Substitutions in a nanobody designed against a DUF3467 domain-containing protein

The target was a DUF3467 domain-containing protein from the Bacteroidota/Chlorobiota group. Nothing was assayed: all structures and effects on binding here are model predictions.

Target sequence: MTLIEAERHENIVTVTTDTKKRMYAVIHLAVPAGFDPSDFDLTRVGAQSWTLTFDDATTAHRFKRLMDEAERLVAQESSKVAP

Starting nanobody: EVQLVESGGGLVQPGGSLRLSCAASGGTSSSGMRGWFRQAPGKEREFVAAIWAREGLTAYADSVKGRFTISADNSKNTAYLQMNSLKPEDTAVYYCAKKRPRSPPDWGQGTLVTVSS

The two are predicted to dock like this:
């Protein structure tokens, strides 16, 4: 039950989200955090799976950490909603 | 070689609208990012808007959300920036960019937008 899954291999992060809307939210979070859209590639590799390719592994690692924090926050919100 | 040519800049009053165009020529594909950045005098270039048309994603700087809309027409190799409710702080040279996979970004020469009463 992962809503944002991010796996890093060197300078590449593969992100899978449960919806396209959540990928928008992730990208909007990334820009203020310093991930300039002119400095990475984004390519669709599945229905809701994208690869982001950065200039170096350090930048990719920072992006993965941002994704892991975003998942923790979203998972916390989901556990609060018990209809 | 990819060339990007911006157009649509000019002088407009606060509250007005402009539509910028960025036509691409030479060796281009529809994949990747099309974007707009701006640089005001004495300031660093800042991100304005981006579209990944193939992926169906857009992103905007907080300062322009709700006022600016980026779009693309891949059949014309052109990206657009619709700018509404313009403010004096939007005054800048606007640059379009194209980021293809595994390549550095391509940049246009810039088009000046002046918002002044």
């Amino acid at each position: 039950m992962t809503l944002i899954e991010a796996e890093r291999h060197e300078n590449i992060v593969t992100v899978t989200t449960d919806t396209k809307k959540r990928m928008y939210a992730v990208i909007h979070l990334a820009v203020p955090a310093g991930f300039d859209p002119s400095d990475f590639d984004l390519t669709r590799v599945g229905a809701q799976s994208w690869t982001l390719t950065f200039d170096d592994a350090t930048t990719a690692h920072r992006f993965k950490r941002l994704m892991d924090e975003a998942e923790r926050l979203v998972a916390q919100e989901s556990s609060k909603v018990a209809p | 070689e990819v060339q990007l040519v911006e157009s649509g800049g000019g002088l407009v009053q606060p509250g007005g609208s402009l539509r910028l165009s960025c036509a691409a020529s030479g060796g281009t594909s529809s994949s990747g990012m099309r974007g707009w950045f701006r640089q005001a005098p004495g300031k660093e270039r800042e991100f304005v808007a981006a579209i990944w048309a193939r992926e169906g994603l857009t992103a905007y700087a907080d300062s322009v959300k709700g006022r600016f809309t980026i779009s693309a027409d891949n059949s014309k190799n052109t990206a657009y920036l619709q700018m509404n409710s313009l403010k004096p702080e939007d005054t800048a040279v606007y640059y379009c960019a194209k980021k293809r996979p595994r390549s550095p970004p391509d940049w246009g020469q810039g088009t000046l937008v002046t918002v002044s009463s």

Numbering runs sequentially along each chain, without an antibody scheme. The starting design sat over the target's short helix at P37 and S38, surrounding it with binder residues M33, F37, F47, A50, W52, P105 and W107. CDR2 reached across to the target's Y24 and I27, on another helix, and to its strand residues L42, T43, R44 and W50. In CDR3, K99 formed a salt bridge with target D41.

1. The first substitution was R102T in CDR3, where arginine had made a backbone hydrogen bond to target D41. The predicted verdict was an equivalent binder. Threonine kept that bond, which needs no particular side chain, and the starting design stayed in place.

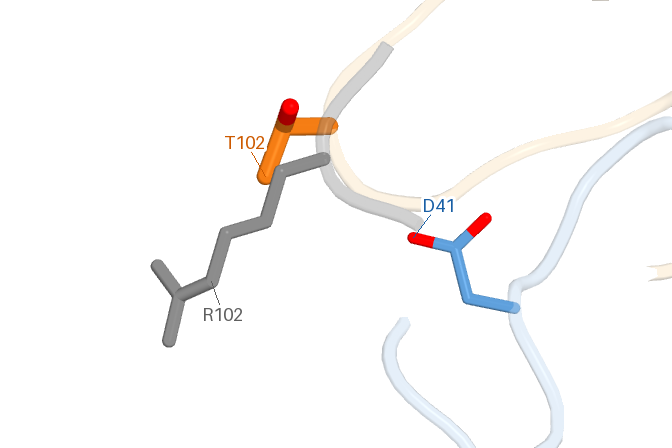
R102T beside target D41, with the old side chain gray, the new one orange and target residues blue. Here and below, any dashes link polar atoms that lie close in one sampled model; some don't hold up in repeat predictions, and the text doesn't count them.

2. G56F and T58Y came together in CDR2, where G56 had a backbone hydrogen bond to target Y24 and T58 grazed target H28. The pair was predicted to bind much as before. F56 kept the bond, Y58 lay against target Y24, and binder A59 met target H28, but the extra contact brought no evident benefit and neither substitution was kept.

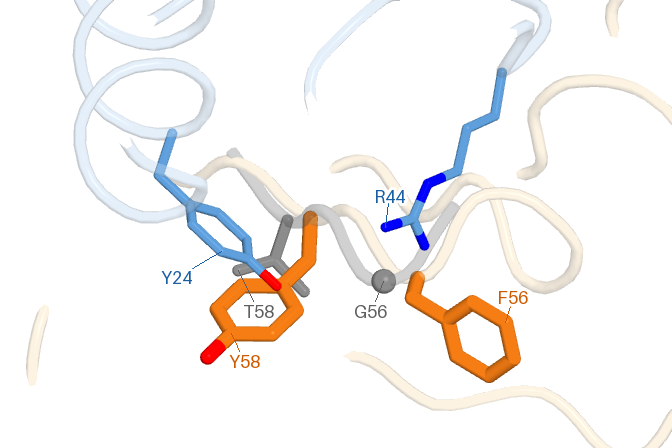
G56F and T58Y with target Y24 and R44.

3. R102G removed the side chain from the residue whose backbone bonded to target D41. The prediction was a gain in affinity, making this the best design so far. The bond survived, and binder G56 gained a backbone hydrogen bond to target K20. Glycine may have let the loop settle more comfortably, though the contacts did not establish why.

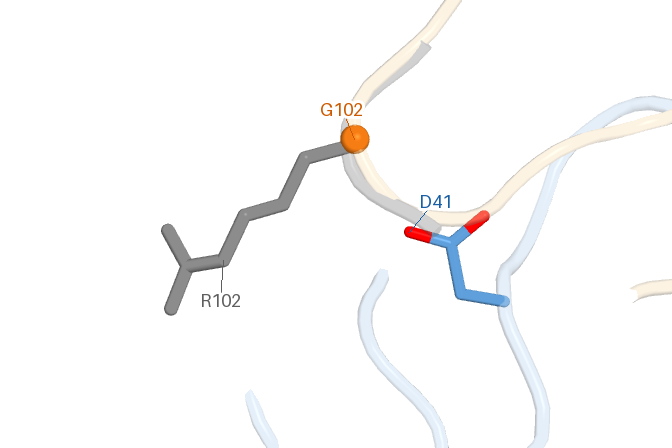
R102G beside target D41.

4. W52V shrank a CDR2 tryptophan that had rested on target I27, P37, F40 and L42. Predicted binding worsened sharply, and the binder could no longer be placed with confidence. Valine was probably far too small to span this hydrophobic patch, so W52 stayed.

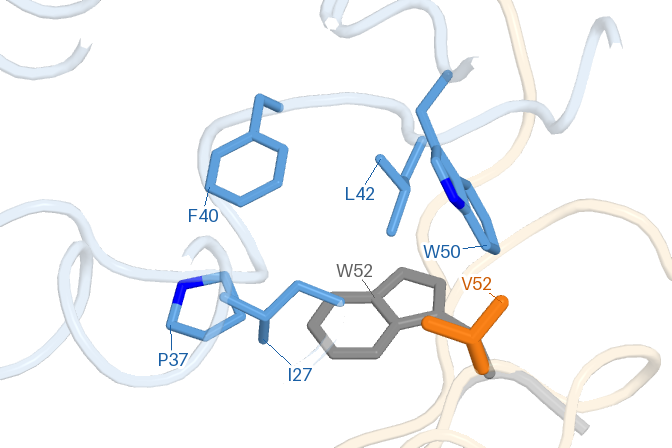
W52V with target I27, P37, F40, L42 and W50.

5. A50F and G102Y replaced a CDR2 alanine touching target P37 and the glycine bonded to target D41. The predicted verdict was a badly impaired binder, and both were dropped. Each position kept its contact, but binder W52 lost target I27. A ring at position 50 may have crowded the tryptophan, although the tyrosine's share could not be separated.

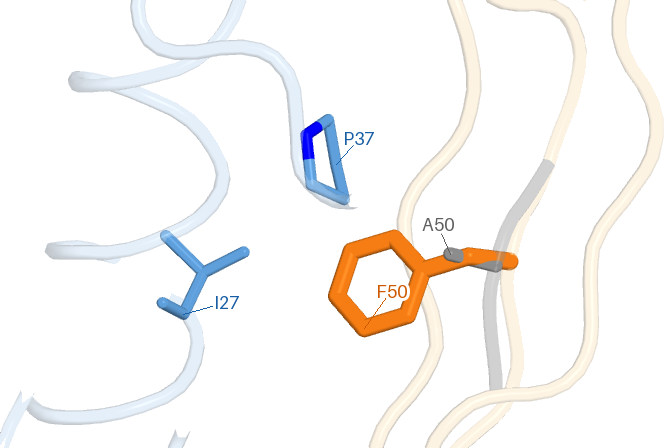
A50F with target I27 and P37.

6. W52F put a smaller aromatic in place of the tryptophan covering target I27, P37, F40 and L42. This design was expected to bind far less avidly and was set aside. Phenylalanine reached only P37 and L42, and binder L57 lost target L42, although binder E55 picked up target W50. Together with the valine result, this suggested that the patch needed the full breadth of the indole ring.

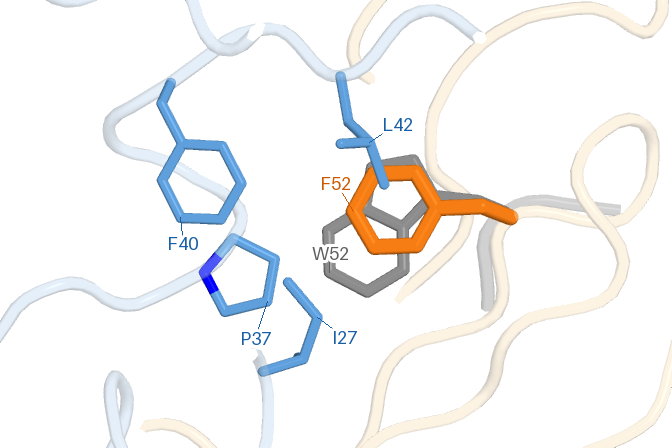
W52F with target I27, P37, F40 and L42.

7. T58I was paired with P105D. The threonine had only brushed target Y24 and H28, while the CDR3 proline sat against target S38. The model gave a large loss in affinity, so neither was kept. I58 gained packing and a backbone hydrogen bond with target Y24, but D105 hardly reached S38, and binder G56 lost its bond to target K20. Trading a rigid proline for a carboxylate near the target's acidic D36 and D39 was a plausible cost, though it was not tested alone.

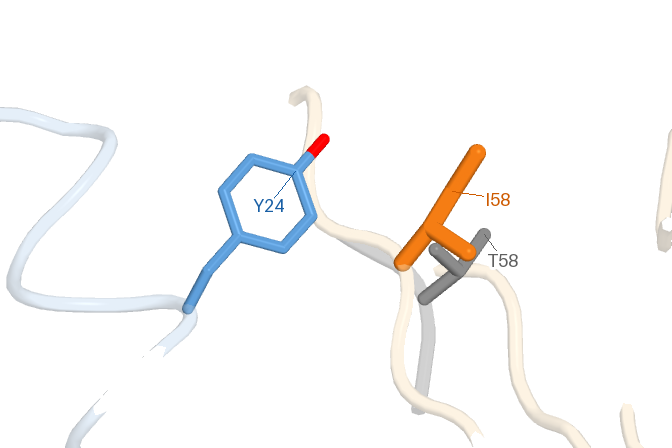
T58I beside target Y24.

8. L57K replaced a CDR2 leucine nestled against target M23, Y24 and L42. Predicted binding fell steeply, and leucine stayed. Lysine lay along target Y24, I27, L42 and W50, while binder G56 lost its bond to target K20. The new side chain had plenty of neighbors, but its charge was probably costly in such nonpolar surroundings.

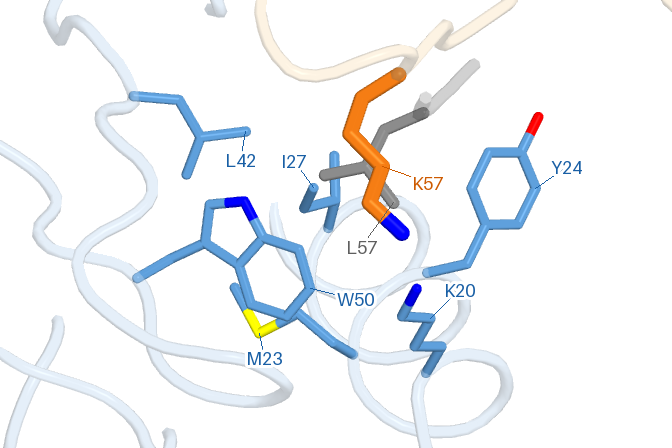
L57K with target K20, M23, Y24, I27, L42 and W50.

9. L57P changed the same leucine, again starting from its contacts with target M23, Y24 and L42. The computed verdict was a severely impaired binder, with no reliable placement on the target. Proline has less reach and restricts the backbone, so it may have spoiled both the packing and the shape of CDR2. It was discarded.

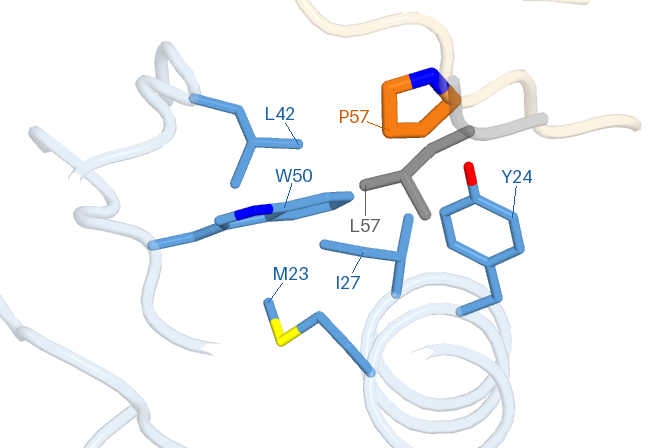
L57P with target M23, Y24, I27, L42 and W50.

10. P101A replaced a CDR3 proline that leaned on target D41. The design was predicted to bind less avidly and was not kept. Alanine touched target D41 and T53 and made a backbone hydrogen bond to D41, but binder G102 lost its own bond there. Binder K99 also moved its salt bridge from target D41 to target D55. The loop seemed to have rearranged, with the new contacts failing to repay the old.

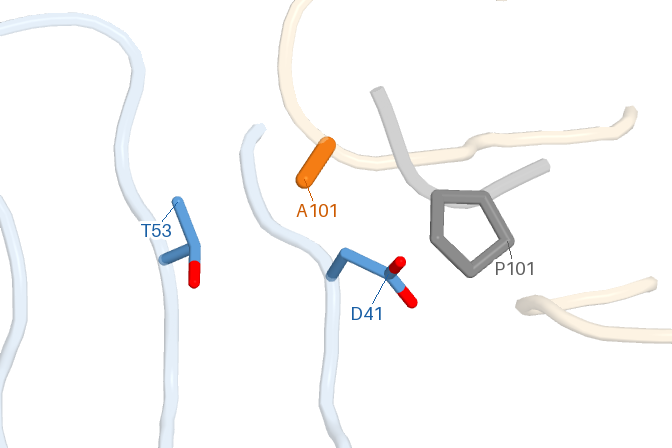
P101A with target D41 and T53.

11. E55W in CDR2 came with R100D in CDR3. The glutamate had lain across target L42, T43 and R44, and the arginine had scarcely met target D41. Predicted affinity rose, and the pair joined R102G in the best design so far. W55 covered the same strand plus target W50 and made a backbone hydrogen bond to target Y24. Binder L57 traded target M23 for I27, T58 gained a backbone bond to target H28, and G56 lost its bonds to target K20 and Y24. As D100 remained peripheral, the broad ring was the likelier contributor, but neither substitution was isolated.

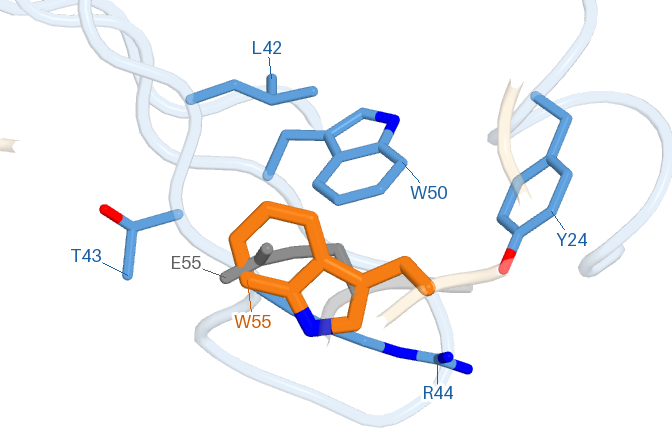
E55W with target Y24, L42, T43, R44 and W50.

12. A50M and G56A enlarged the alanine on target P37 and a glycine now only skimming target Y24. Binding was computed to worsen greatly, and both were dropped. Their own contacts changed little, but binder W52 came off target P37. As in design 5, a bigger residue at position 50 coincided with a disturbed tryptophan, suggesting crowding without proving it.

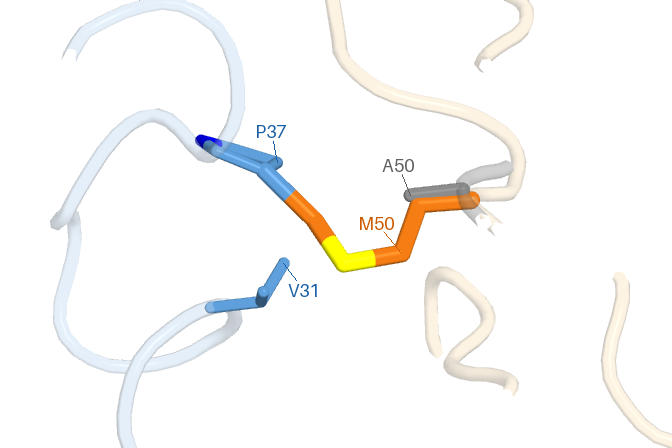
A50M with target V31 and P37.

13. L57Q and T58S replaced the leucine, now against target Y24, I27 and W50, and the threonine whose backbone bonded to target H28. The predicted verdict was an impaired binder, so neither was carried forward. Q57 hydrogen-bonded to target H28 and the Y24 backbone but lost target W50, and S58 lost its bond. Binder W55 switched its hydrogen bonding from target Y24 to L42. Polar contacts may have been a poor substitute for leucine's packing, though the serine could also have mattered.

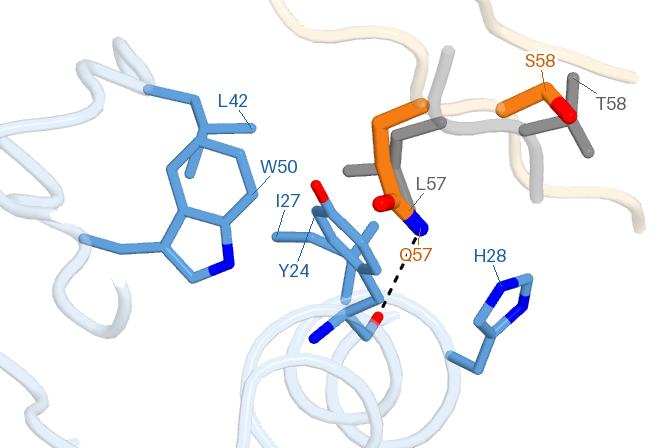
L57Q and T58S with target Y24, I27, H28, L42 and W50.

14. S103T altered a CDR3 serine with no lasting target contact. The design was expected to bind about as before and was not adopted. Threonine also stayed clear of the target, and binder K99 lost its contact with target F40 at no apparent cost.

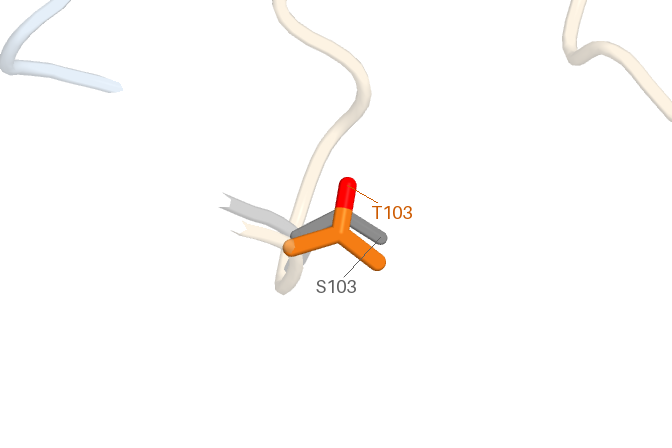
S103T, with no target residue close enough to draw.

15. M33F replaced the CDR1 methionine lying on target P37 and S38. The prediction was a heavy loss in affinity, and methionine stayed. Phenylalanine touched the same residues, so the contacts did not explain the drop. A rigid ring may have fitted less well than a flexible chain.

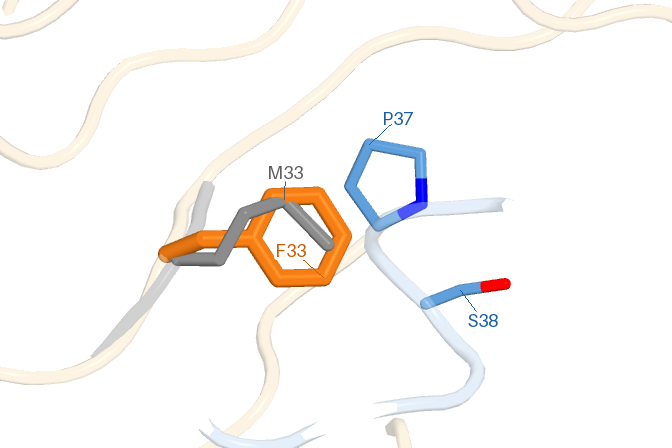
M33F with target P37 and S38.

16. G56T and G102R replaced the glycine at the edge of target Y24 and the one bonded to target D41. Predicted binding held, and the best design so far was unchanged. T56 stayed marginal, and R102 kept the backbone bond. Since arginine returned without a clear penalty, glycine's earlier advantage may have depended on context, or been offset here by T56.

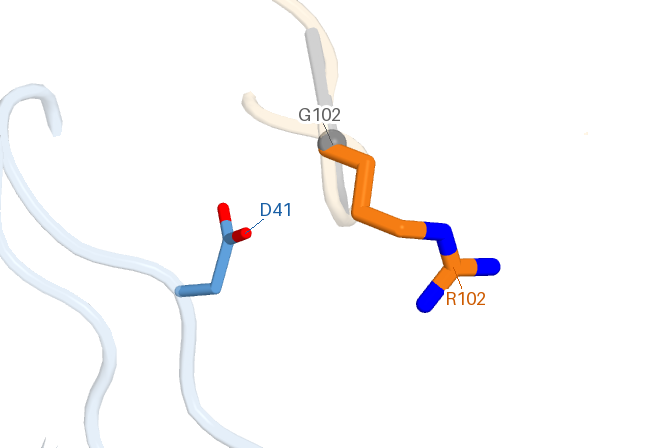
G102R beside target D41.

17. P101L changed the proline, which by now made only glancing contact with target D41. The computed verdict was an equivalent binder, and proline was retained. Leucine packed against D41, while binder K99 lost target F40. Unlike alanine earlier, it left the D41 salt bridge and backbone bond in place, which may be why it was tolerated.

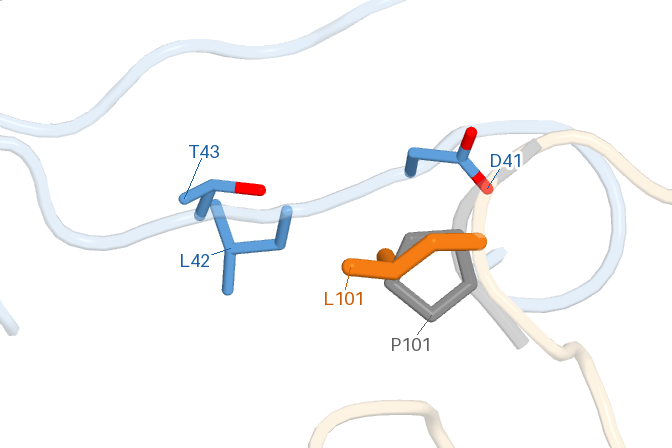
P101L with target D41, L42 and T43.

18. T58V swapped a hydroxyl for a methyl on the residue whose backbone bonded to target H28. The design was predicted to bind just as avidly and was not adopted. Valine kept the bond, suggesting that the hydroxyl contributed little.

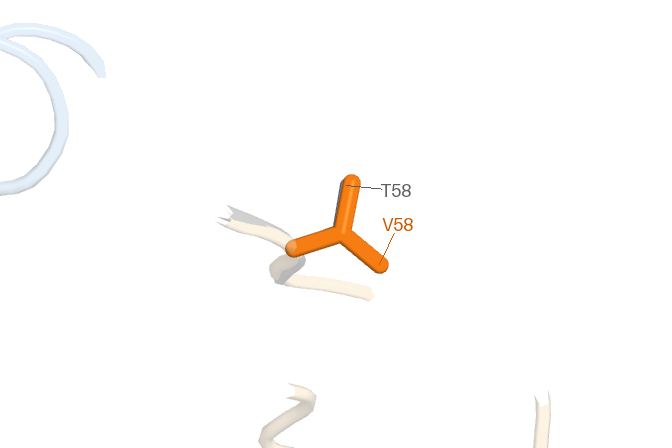
T58V, with no target residue close enough to draw.

The best overall was design 11, carrying E55W, R100D and R102G. It had a confidently modelled interface and was predicted to bind far better than the start.

Final nanobody: EVQLVESGGGLVQPGGSLRLSCAASGGTSSSGMRGWFRQAPGKEREFVAAIWARWGLTAYADSVKGRFTISADNSKNTAYLQMNSLKPEDTAVYYCAKKDPGSPPDWGQGTLVTVSS

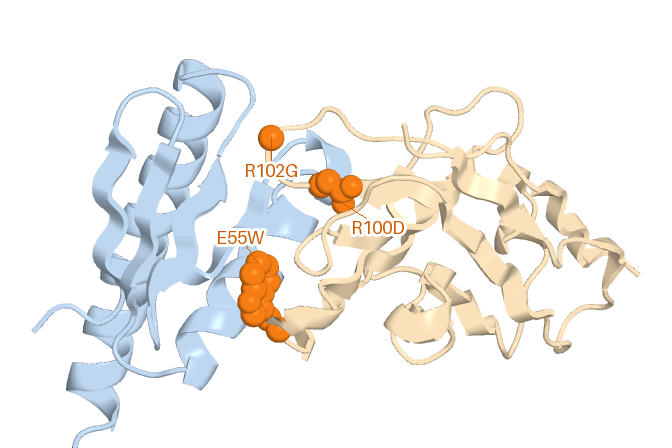
The final complex, with the target pale blue, the binder pale orange and side chains that differ from the start as orange spheres.

For this target, the predictions favored broad hydrophobic coverage from CDR2. That meant tryptophan at binder position 52 over target I27, P37, F40 and L42, and leucine at 57 against target Y24, I27 and W50. Tryptophan at 55 across the target's L42 to R44 strand was also favored, though tested only alongside R100D.

Around target P37 and S38, the predictions favored flexible M33 and, on evidence from paired substitutions, small A50 and rigid P105. The binder's framework aromatics F37, F47 and W107 lined this site but were never varied. Target D41 was held by binder K99 and the backbone of position 102, where glycine did well but was not essential. Binder positions 56, 58 and 103 appeared more forgiving.

The changes to avoid, by these predictions, were a smaller residue at 52, lysine or proline at 57, phenylalanine at 33, and probably bulk at 50, glutamine at 57, aspartate at 105 or anything that pulled CDR3 out of its hold on target D41.